Researcher: The target is the flagellar assembly factor FliW from Eubacteriales: MKADTMYFGRIEFDKKELIRFEEGLFGFESQKDFLPVPFEGEEDAVLCLQSISDRDISFLIMNPFRLYPAYEPKLGKVDYRKLGTAKEENLSYYVICVLRDTPEESTVNLKCPVVVNTVTRRAVQVILENNTYGFRHSLSEFAGKEA

The starting design is an 83-residue minibinder: MKKKSIFELIFLVILAIQIKILKSLQKKFGDKPPEEIIELAQMVKELVKKGNFSKEELKKINKIFQKKFYKIKKNFEKLEEEQ

Here is the predicted structure of the unmutated complex.
Amino acid sequence: MKADTMYFGRIEFDKKELIRFEEGLFGFESQKDFLPVPFEGEEDAVLCLQSISDRDISFLIMNPFRLYPAYEPKLGKVDYRKLGTAKEENLSYYVICVLRDTPEESTVNLKCPVVVNTVTRRAVQVILENNTYGFRHSLSEFAGKEA
Amino acid sequence: MKKKSIFELIFLVILAIQIKILKSLQKKFGDKPPEEIIELAQMVKELVKKGNFSKEELKKINKIFQKKFYKIKKNFEKLEEEQ
């Protein structure tokens, strides 16, 4: 399959690479299918999550455990049901990063991780019940704490 | 080979996105990138090879890059106004 992307031009991909969000992302509920496109370097650290139906809808996501090893995203029963598993080993966690002009001013949303079942390739965006996590954590908060 | 920190990776992603913005602007005006875009792309390639930048080094590199980036961007915006 082929899709136009925000940052990578027109790319060819296998349909099996798609991630399905049955409920979409917050504020983008009509967008169901996304292609994860890694940036150069370590593939699991930073990726682009590209809508295949709208070239102009793309999210930068990152592995929160690389940024903050003490991150504890606890899912509820409803979340596991939507993902189609109770096995944590099949789940990958990402957080949306909002870029500013510098890495120090850029933020991550620790409150609302994107969770992917790597077997079913189903995904949800979850609102965590832990109120110590915020929607806008500056990357500078984690300087010297990364793994 | 030593792993890059997450800050170095995010920094490189920011720069790569800015180069892609310049290339998108450039396509409106021709097929060849101007020399300045080639310089910025080469700068990013060298940064990918090095790794292990201090916070102070990243600030210095970003200052140089942003100066070139905004100069080029403004030149393209001026060309659009002259049409």
């Amino acid at each position: 399959m082929k899709a136009d992307t925000m940052y990578f031009g027109r790319i060819e991909f296998d349909k099996k690479e798609l991630i399905r969000f049955e409920e979409g992302l917050f504020g983008f509920e009509s967008q169901k299918d996304f292609l994860p496109v890694p940036f150069e370097g370590e593939e699991d650290a930073v990726l682009c999550l590209q809508s295949i139906s709208d070239r102009d809808i793309s999210f930068l996501i990152m592995n929160p455990f690389r940024l903050y090893p003490a991150y504890e995203p606890k899912l509820g029963k409803v979340d596991y049901r939507k993902l189609g598993t109770a096995k944590e080993e099949n789940l990958s966690y990402y957080v949306i990063c909002v870029l500013r002009d510098t890495p120090e001013e850029s933020t991550v949303n620790l409150k609302c991780p994107v969770v992917v079942n790597t077997v079913t390739r189903r995904a949800v965006q979850v609102i965590l019940e832990n109120n110590t996590y915020g929607f806008r954590h500056s990357l500078s908060e984690f300087a010297g704490k990364e793994a | 080979m030593k792993k890059k920190s997450i800050f170095e990776l995010i920094f490189l992603v920011i720069l790569a996105i800015q180069i892609k913005i310049l290339k998108s602007l450039q396509k409106k005006f021709g097929d060849k990138p101007p020399e300045e875009i080639i310089e910025l792309a080469q700068m990013v390639k060298e940064l990918v090879k090095k790794g292990n930048f201090s916070k102070e080094e990243l600030k210095k590199i970003n200052k140089i890059f942003q100066k070139k980036f905004y100069k080029i961007k403004k030149n393209f915006e001026k060309l659009e106004e002259e049409q």

Where do they meet?

Modeller: The binder's first helix lies across target residues including Phe39, Met62, Pro103 and Leu139, near charged ones such as Arg66 and Asp101. All structures and binding outcomes here are computed, not measured.

Researcher: Would mutating the binder's lysine 3 to arginine and isoleucine 21 to glutamate be a step backward?

Modeller: No, a predicted step forward, giving our running best. In the binder's opening loop, Arg3 packs against the target's Arg66, though their like charges remain close. Position 21 makes no steady contact, and Ile6 loses a backbone hydrogen bond, so the gain is hard to explain.

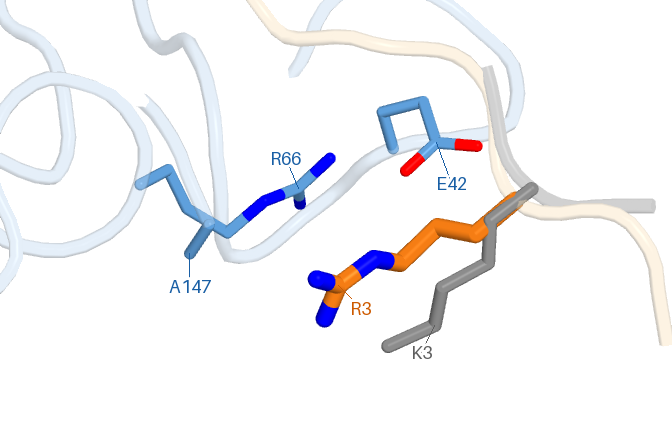
Lysine 3 to arginine near the target's Glu42 and Arg66, with old side chain gray, new orange and target blue. In every panel, a dashed line is a polar contact in that particular model; a bond that most other predictions lack is treated as absent in the text.

Researcher: How do phenylalanine 7 to tyrosine, isoleucine 14 to leucine, glutamine 66 to isoleucine and tyrosine 70 to glutamine change affinity?

Modeller: They probably lower it greatly, leaving no reliable pose. In the running best, which stays, Phe7 packs against the target's Leu139, Ile14 against Leu99, and Tyr70 hydrogen-bonds to Asp101. Disturbing any could matter.

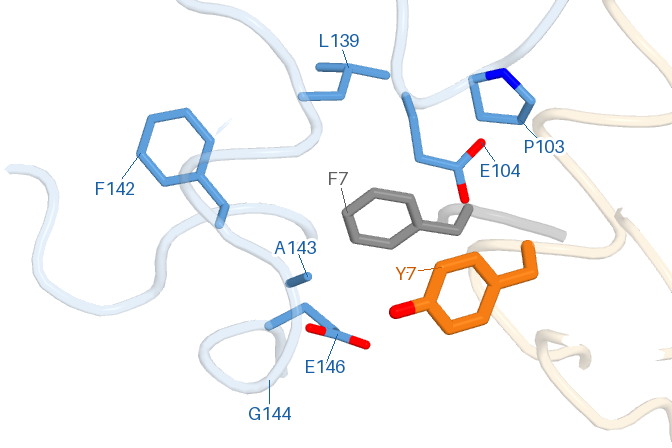
Phenylalanine 7 to tyrosine, overlaid on the earlier pose, near the target's Leu139 and Phe142.

Researcher: Explain what phenylalanine 7 to isoleucine, isoleucine 17 to phenylalanine and glutamine 66 to tyrosine do.

Modeller: They severely impair predicted binding, with no dependable pose, and are dropped. Perhaps isoleucine cannot fill Phe7's space, or a ring at 17 crowds the target's Tyr7 and Phe39.

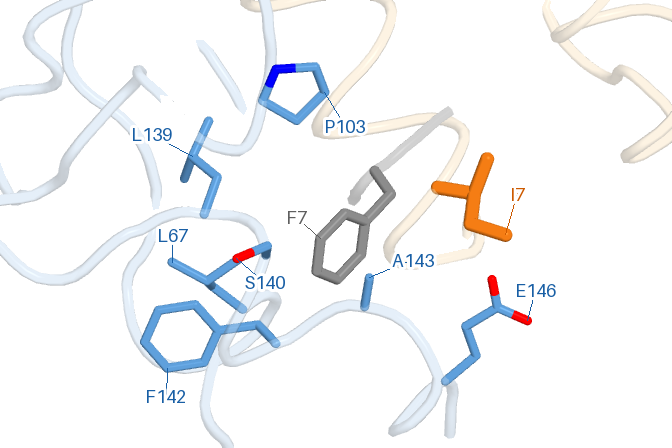
Phenylalanine 7 to isoleucine near the target's Leu67, Leu139 and Phe142.

Researcher: Do glutamine 18 to arginine, asparagine 62 to glutamine and glutamine 66 to asparagine hurt binding?

Modeller: No, they are predicted to help, and carry forward. Gln18 only grazed the target's Asp101, whereas positively charged Arg18 forms a salt bridge with it. On the third helix, the longer Gln62 keeps the hydrogen bond to Asp101's backbone and also reaches Thr102. Asn66, like its predecessor, just brushes Asp101.

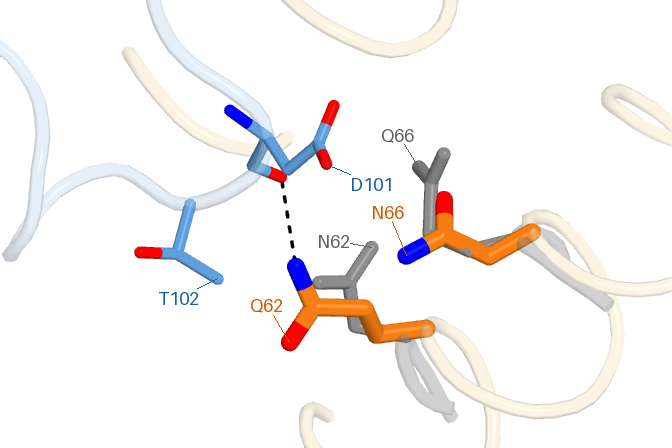
Asparagine 62 to glutamine and glutamine 66 to asparagine beside the target's Asp101 and Thr102.

Researcher: Classify the effect on binding of phenylalanine 11 to alanine, isoleucine 17 to valine and proline 34 to threonine.

Modeller: Increased, in the prediction, making a new running best. Ala11 still touches the target's Pro103, suggesting the ring is dispensable. Val17 keeps the target's Tyr7 and Phe39 and adds Leu99. Position 34 makes no steady contact, while Asn66 gains a hydrogen bond to Asp101's backbone.

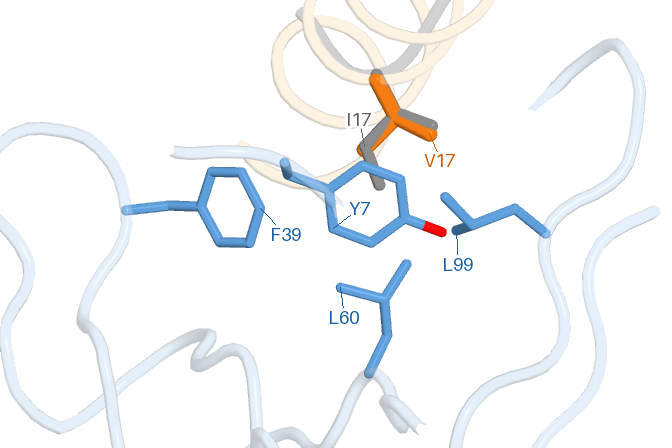
Isoleucine 17 to valine among the target's Tyr7, Phe39 and Leu99.

Researcher: Would arginine 3 to asparagine, isoleucine 6 to glutamine and serine 24 to aspartate be a setback?

Modeller: Yes, modelled binding worsens sharply and the pose becomes uncertain, so they are discarded. Ile6 packs against the target's Met62 and Leu67, greasy neighbours that plausibly suit polar glutamine poorly.

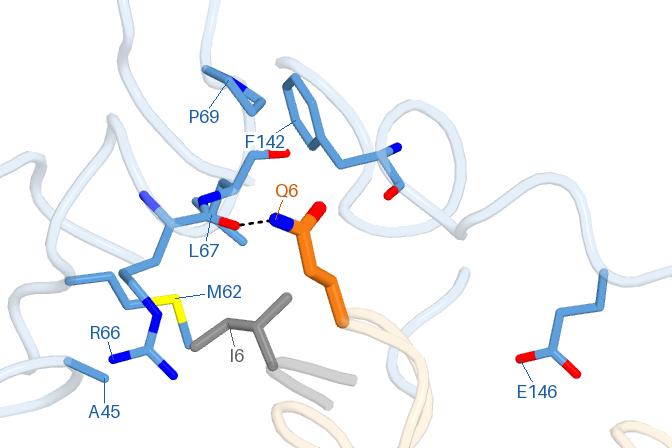
Isoleucine 6 to glutamine near the target's Met62, Arg66 and Leu67.

Researcher: How do isoleucine 6 to arginine and alanine 11 to tryptophan change affinity?

Modeller: They probably lower it greatly; no credible pose emerges and the running best stands. Arg6 would bring positive charge toward the target's Arg66, and bulky Trp11 might crowd its Pro103.

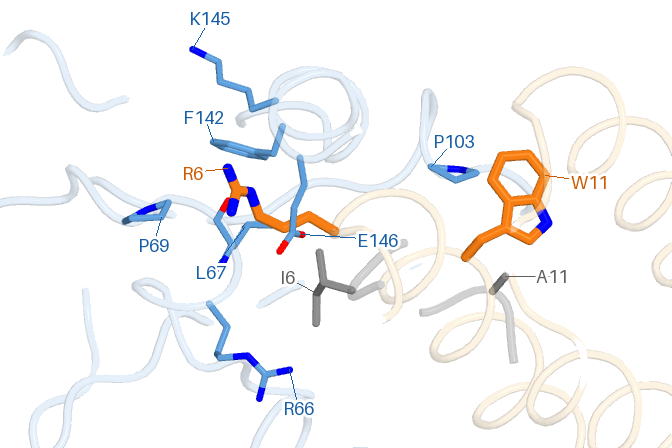
Isoleucine 6 to arginine and alanine 11 to tryptophan near the target's Arg66, Leu67 and Pro103.

Researcher: Explain what valine 13 to asparagine, isoleucine 14 to leucine and arginine 18 to lysine do.

Modeller: They badly impair predicted binding, leave the placement unresolved and are rejected. Asn13 would put a polar group against the target's Phe39, Val46 and Leu60. Leucine changes the branching at 14, and lysine might bridge to Asp101 less well.

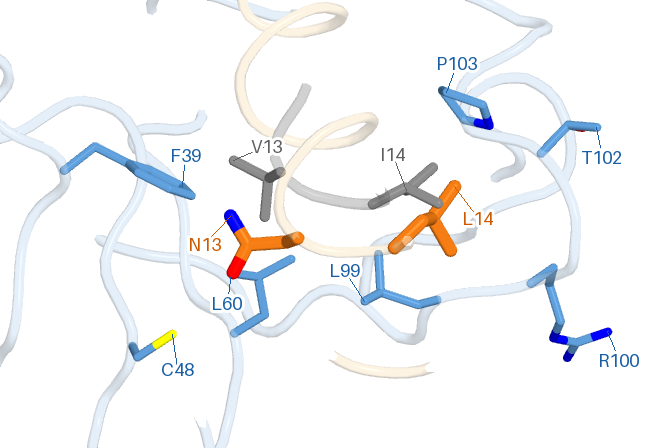
Isoleucine 14 to leucine and valine 13 to asparagine near the target's Phe39, Leu60 and Leu99.

Researcher: Do valine 13 to alanine, alanine 16 to histidine and lysine 55 to arginine hurt binding?

Modeller: No, they are expected to help, and join the running best. Ala13 retains only the target's Phe39, but positions 16 and 55 become engaged. His16 packs against Phe8 and Phe39 and hydrogen-bonds to the backbone of the target's Tyr7, a bond the binder's Lys20 gives up. Arg55 forms a salt bridge with Glu146.

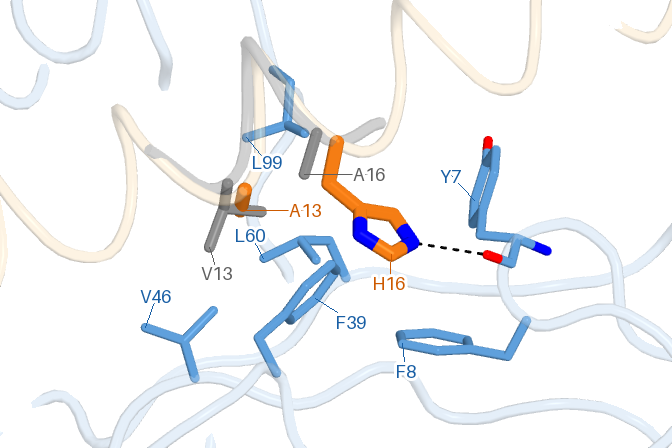
Valine 13 to alanine and alanine 16 to histidine near the target's Tyr7, Phe8 and Phe39.

Researcher: Classify the effect of leucine 12 to isoleucine, isoleucine 19 to valine and asparagine 75 to lysine.

Modeller: Predicted binding is increased, so they stay. None touches the target steadily, before or after, and small gains and losses elsewhere offer no clear explanation.

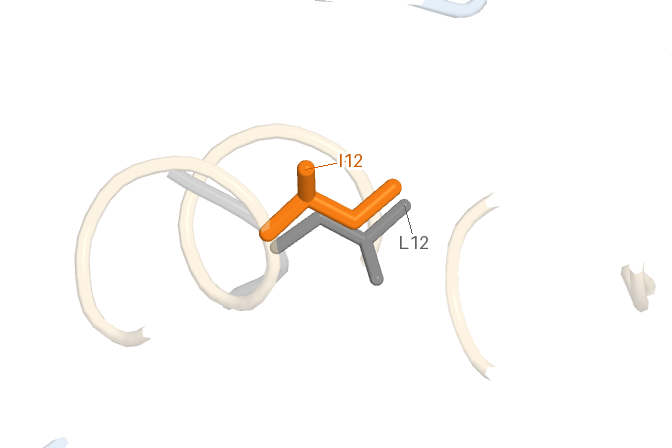
Leucine 12 to isoleucine, with no target residue close enough to draw.

Researcher: Would leucine 9 to tyrosine, histidine 16 to proline and glutamine 62 to arginine be a step backward?

Modeller: Yes, a large predicted one, without a trustworthy pose, so the running best holds. Proline removes His16's ring and may kink the first helix. Larger side chains could also disturb Leu9's packing against the target's Glu42 or Gln62's bond to Asp101.

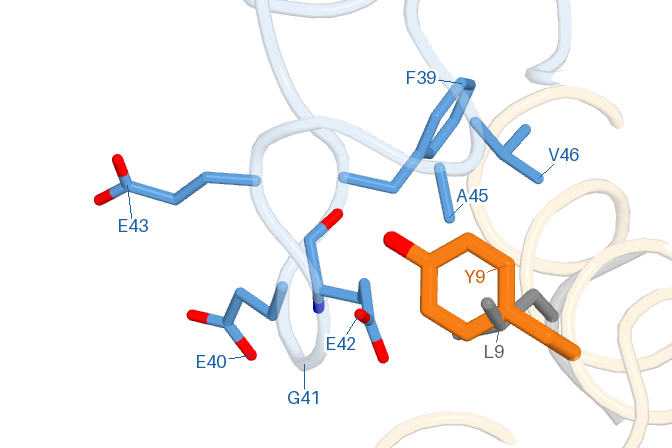
Leucine 9 to tyrosine, overlaid on the earlier pose, near the target's Glu42 and Val46.

Researcher: How do glutamate 8 to glutamine, proline 33 to serine, valine 44 to histidine and lysine 74 to arginine change affinity?

Modeller: They probably raise it, and are kept. Only His44, on the second helix, gains a steady contact, with the target's Glu40. Ile12 now packs there too, and His16 hydrogen-bonds to it. Removing Glu8's charge might also suit this acidic region.

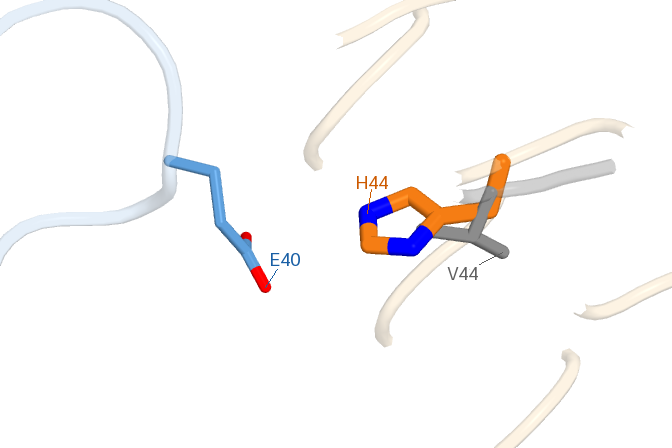
Valine 44 to histidine beside the target's Glu40.

Researcher: Explain what isoleucine 6 to tyrosine, phenylalanine 7 to glutamate and isoleucine 10 to tyrosine do.

Modeller: They strongly impair modelled binding and are left behind. Glu7 loses the ring's packing and sits near the target's likewise negative Glu146. Both tyrosines find backbone hydrogen bonds but lose the target's Met62, suggesting that these bonds cannot replace a close hydrophobic fit.

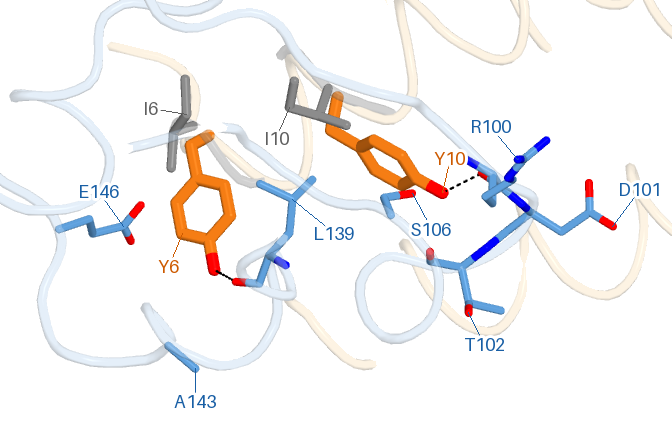
Isoleucines 6 and 10 to tyrosine near the target's Asp101, Leu139 and Glu146.

Researcher: Do isoleucine 10 to valine, isoleucine 12 to asparagine, alanine 13 to arginine and arginine 55 to lysine hurt binding?

Modeller: Yes, they hurt in the prediction and are not kept. The shorter Val10 no longer reaches the target's Val46 and Met62, and Lys55 loses the salt bridge Arg55 now makes with Glu104. Asn12 and Arg13 gain polar contacts with Glu42, apparently too little compensation.

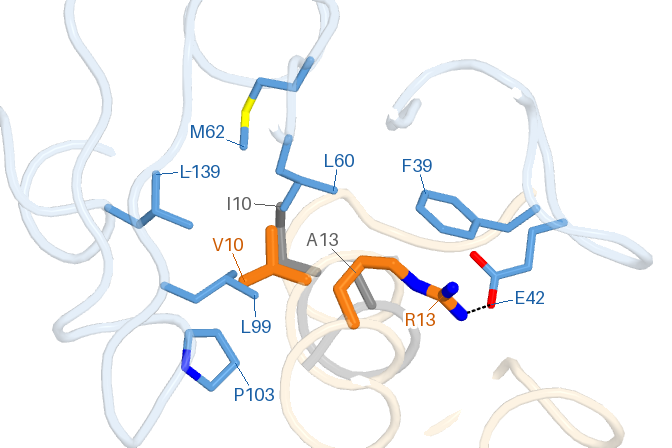
Isoleucine 10 to valine and alanine 13 to arginine near the target's Phe39, Glu42 and Met62.

Researcher: Classify the effect of serine 5 to tryptophan, isoleucine 6 to glutamate and isoleucine 14 to leucine.

Modeller: Predicted binding is greatly decreased, so the running best remains. The pose shifts: Glu6 forms a salt bridge with the target's Arg66 but abandons Met62 and Leu67. Leu14 trades Thr102 for Val46, and Trp5 touches Ala143. Lost packing at 6 may outweigh the charge pairing.

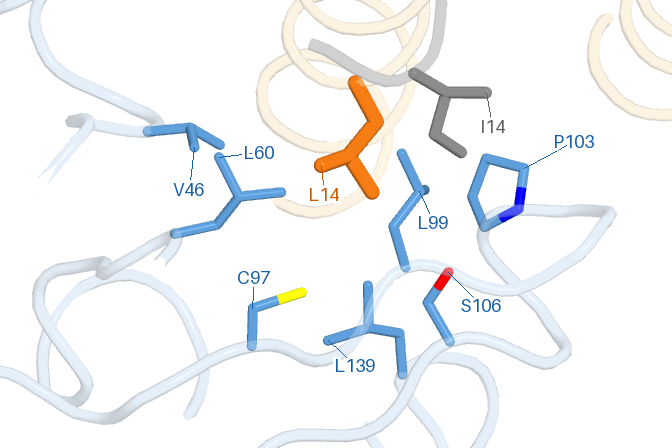
Isoleucine 14 to leucine near the target's Val46, Leu99 and Pro103.

Researcher: Would serine 5 to tyrosine, leucine 9 to glutamate and lysine 59 to arginine be a setback?

Modeller: Yes, expected binding worsens greatly, and they are dropped. Glu9 pairs with the target's Arg66 but lies near its negative Glu42. Tyr5 reaches Ala147, while Arg59 loosens from Glu104. Ile10 also loses Val46 and Pro103, suggesting the helix sits less snugly.

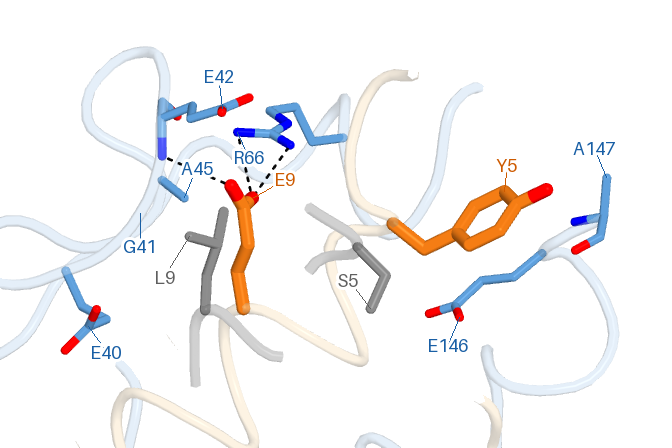
Leucine 9 to glutamate and serine 5 to tyrosine near the target's Glu42, Arg66 and Ala147.

Researcher: Which design is best overall?

Modeller: The mutant that introduced His44, with a confidently modelled interface and far better predicted binding than the start: MKRKSIFQLIAIAILHVRVKELKSLQKKFGDKSTEEIIELAQMHKELVKKGNFSREELKKIQKIFNKKFYKIKRKFEKLEEEQ

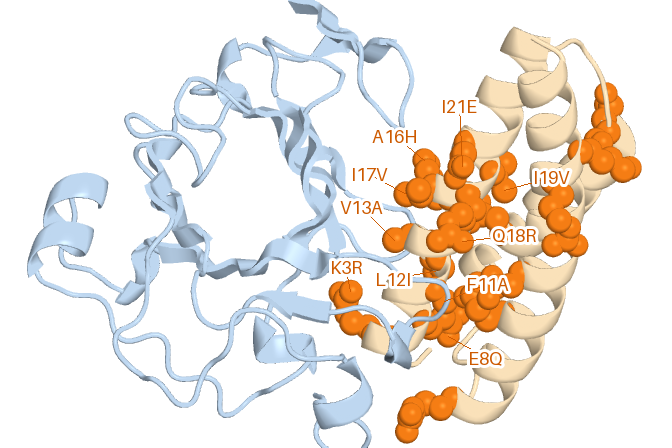
The final complex, target pale blue and binder pale orange, with side chains changed from the start as orange spheres.

Researcher: What does this target want from a binder?

Modeller: The predictions favor a hydrophobic first helix: Ile6 and Ile10 against the target's Met62, Phe7 against Leu139, and Ile14 against Leu99 and Pro103. Small side chains suit 11, 13 and 17, and His16 offers both packing and hydrogen bonding. Around this core, they favor Arg3, Arg18 and Arg55 pairing with the target's Glu42, Asp101 and Glu104, with Gln62, Asn66 and Tyr70 hydrogen-bonding to Asp101.

Mutations came in groups, so individual roles are inferred. Still, the predictions argue against polar or charged replacements at 6 and 7, glutamate at 9, proline at 16, and reshaping Phe7, Ile10 or Ile14, even conservatively.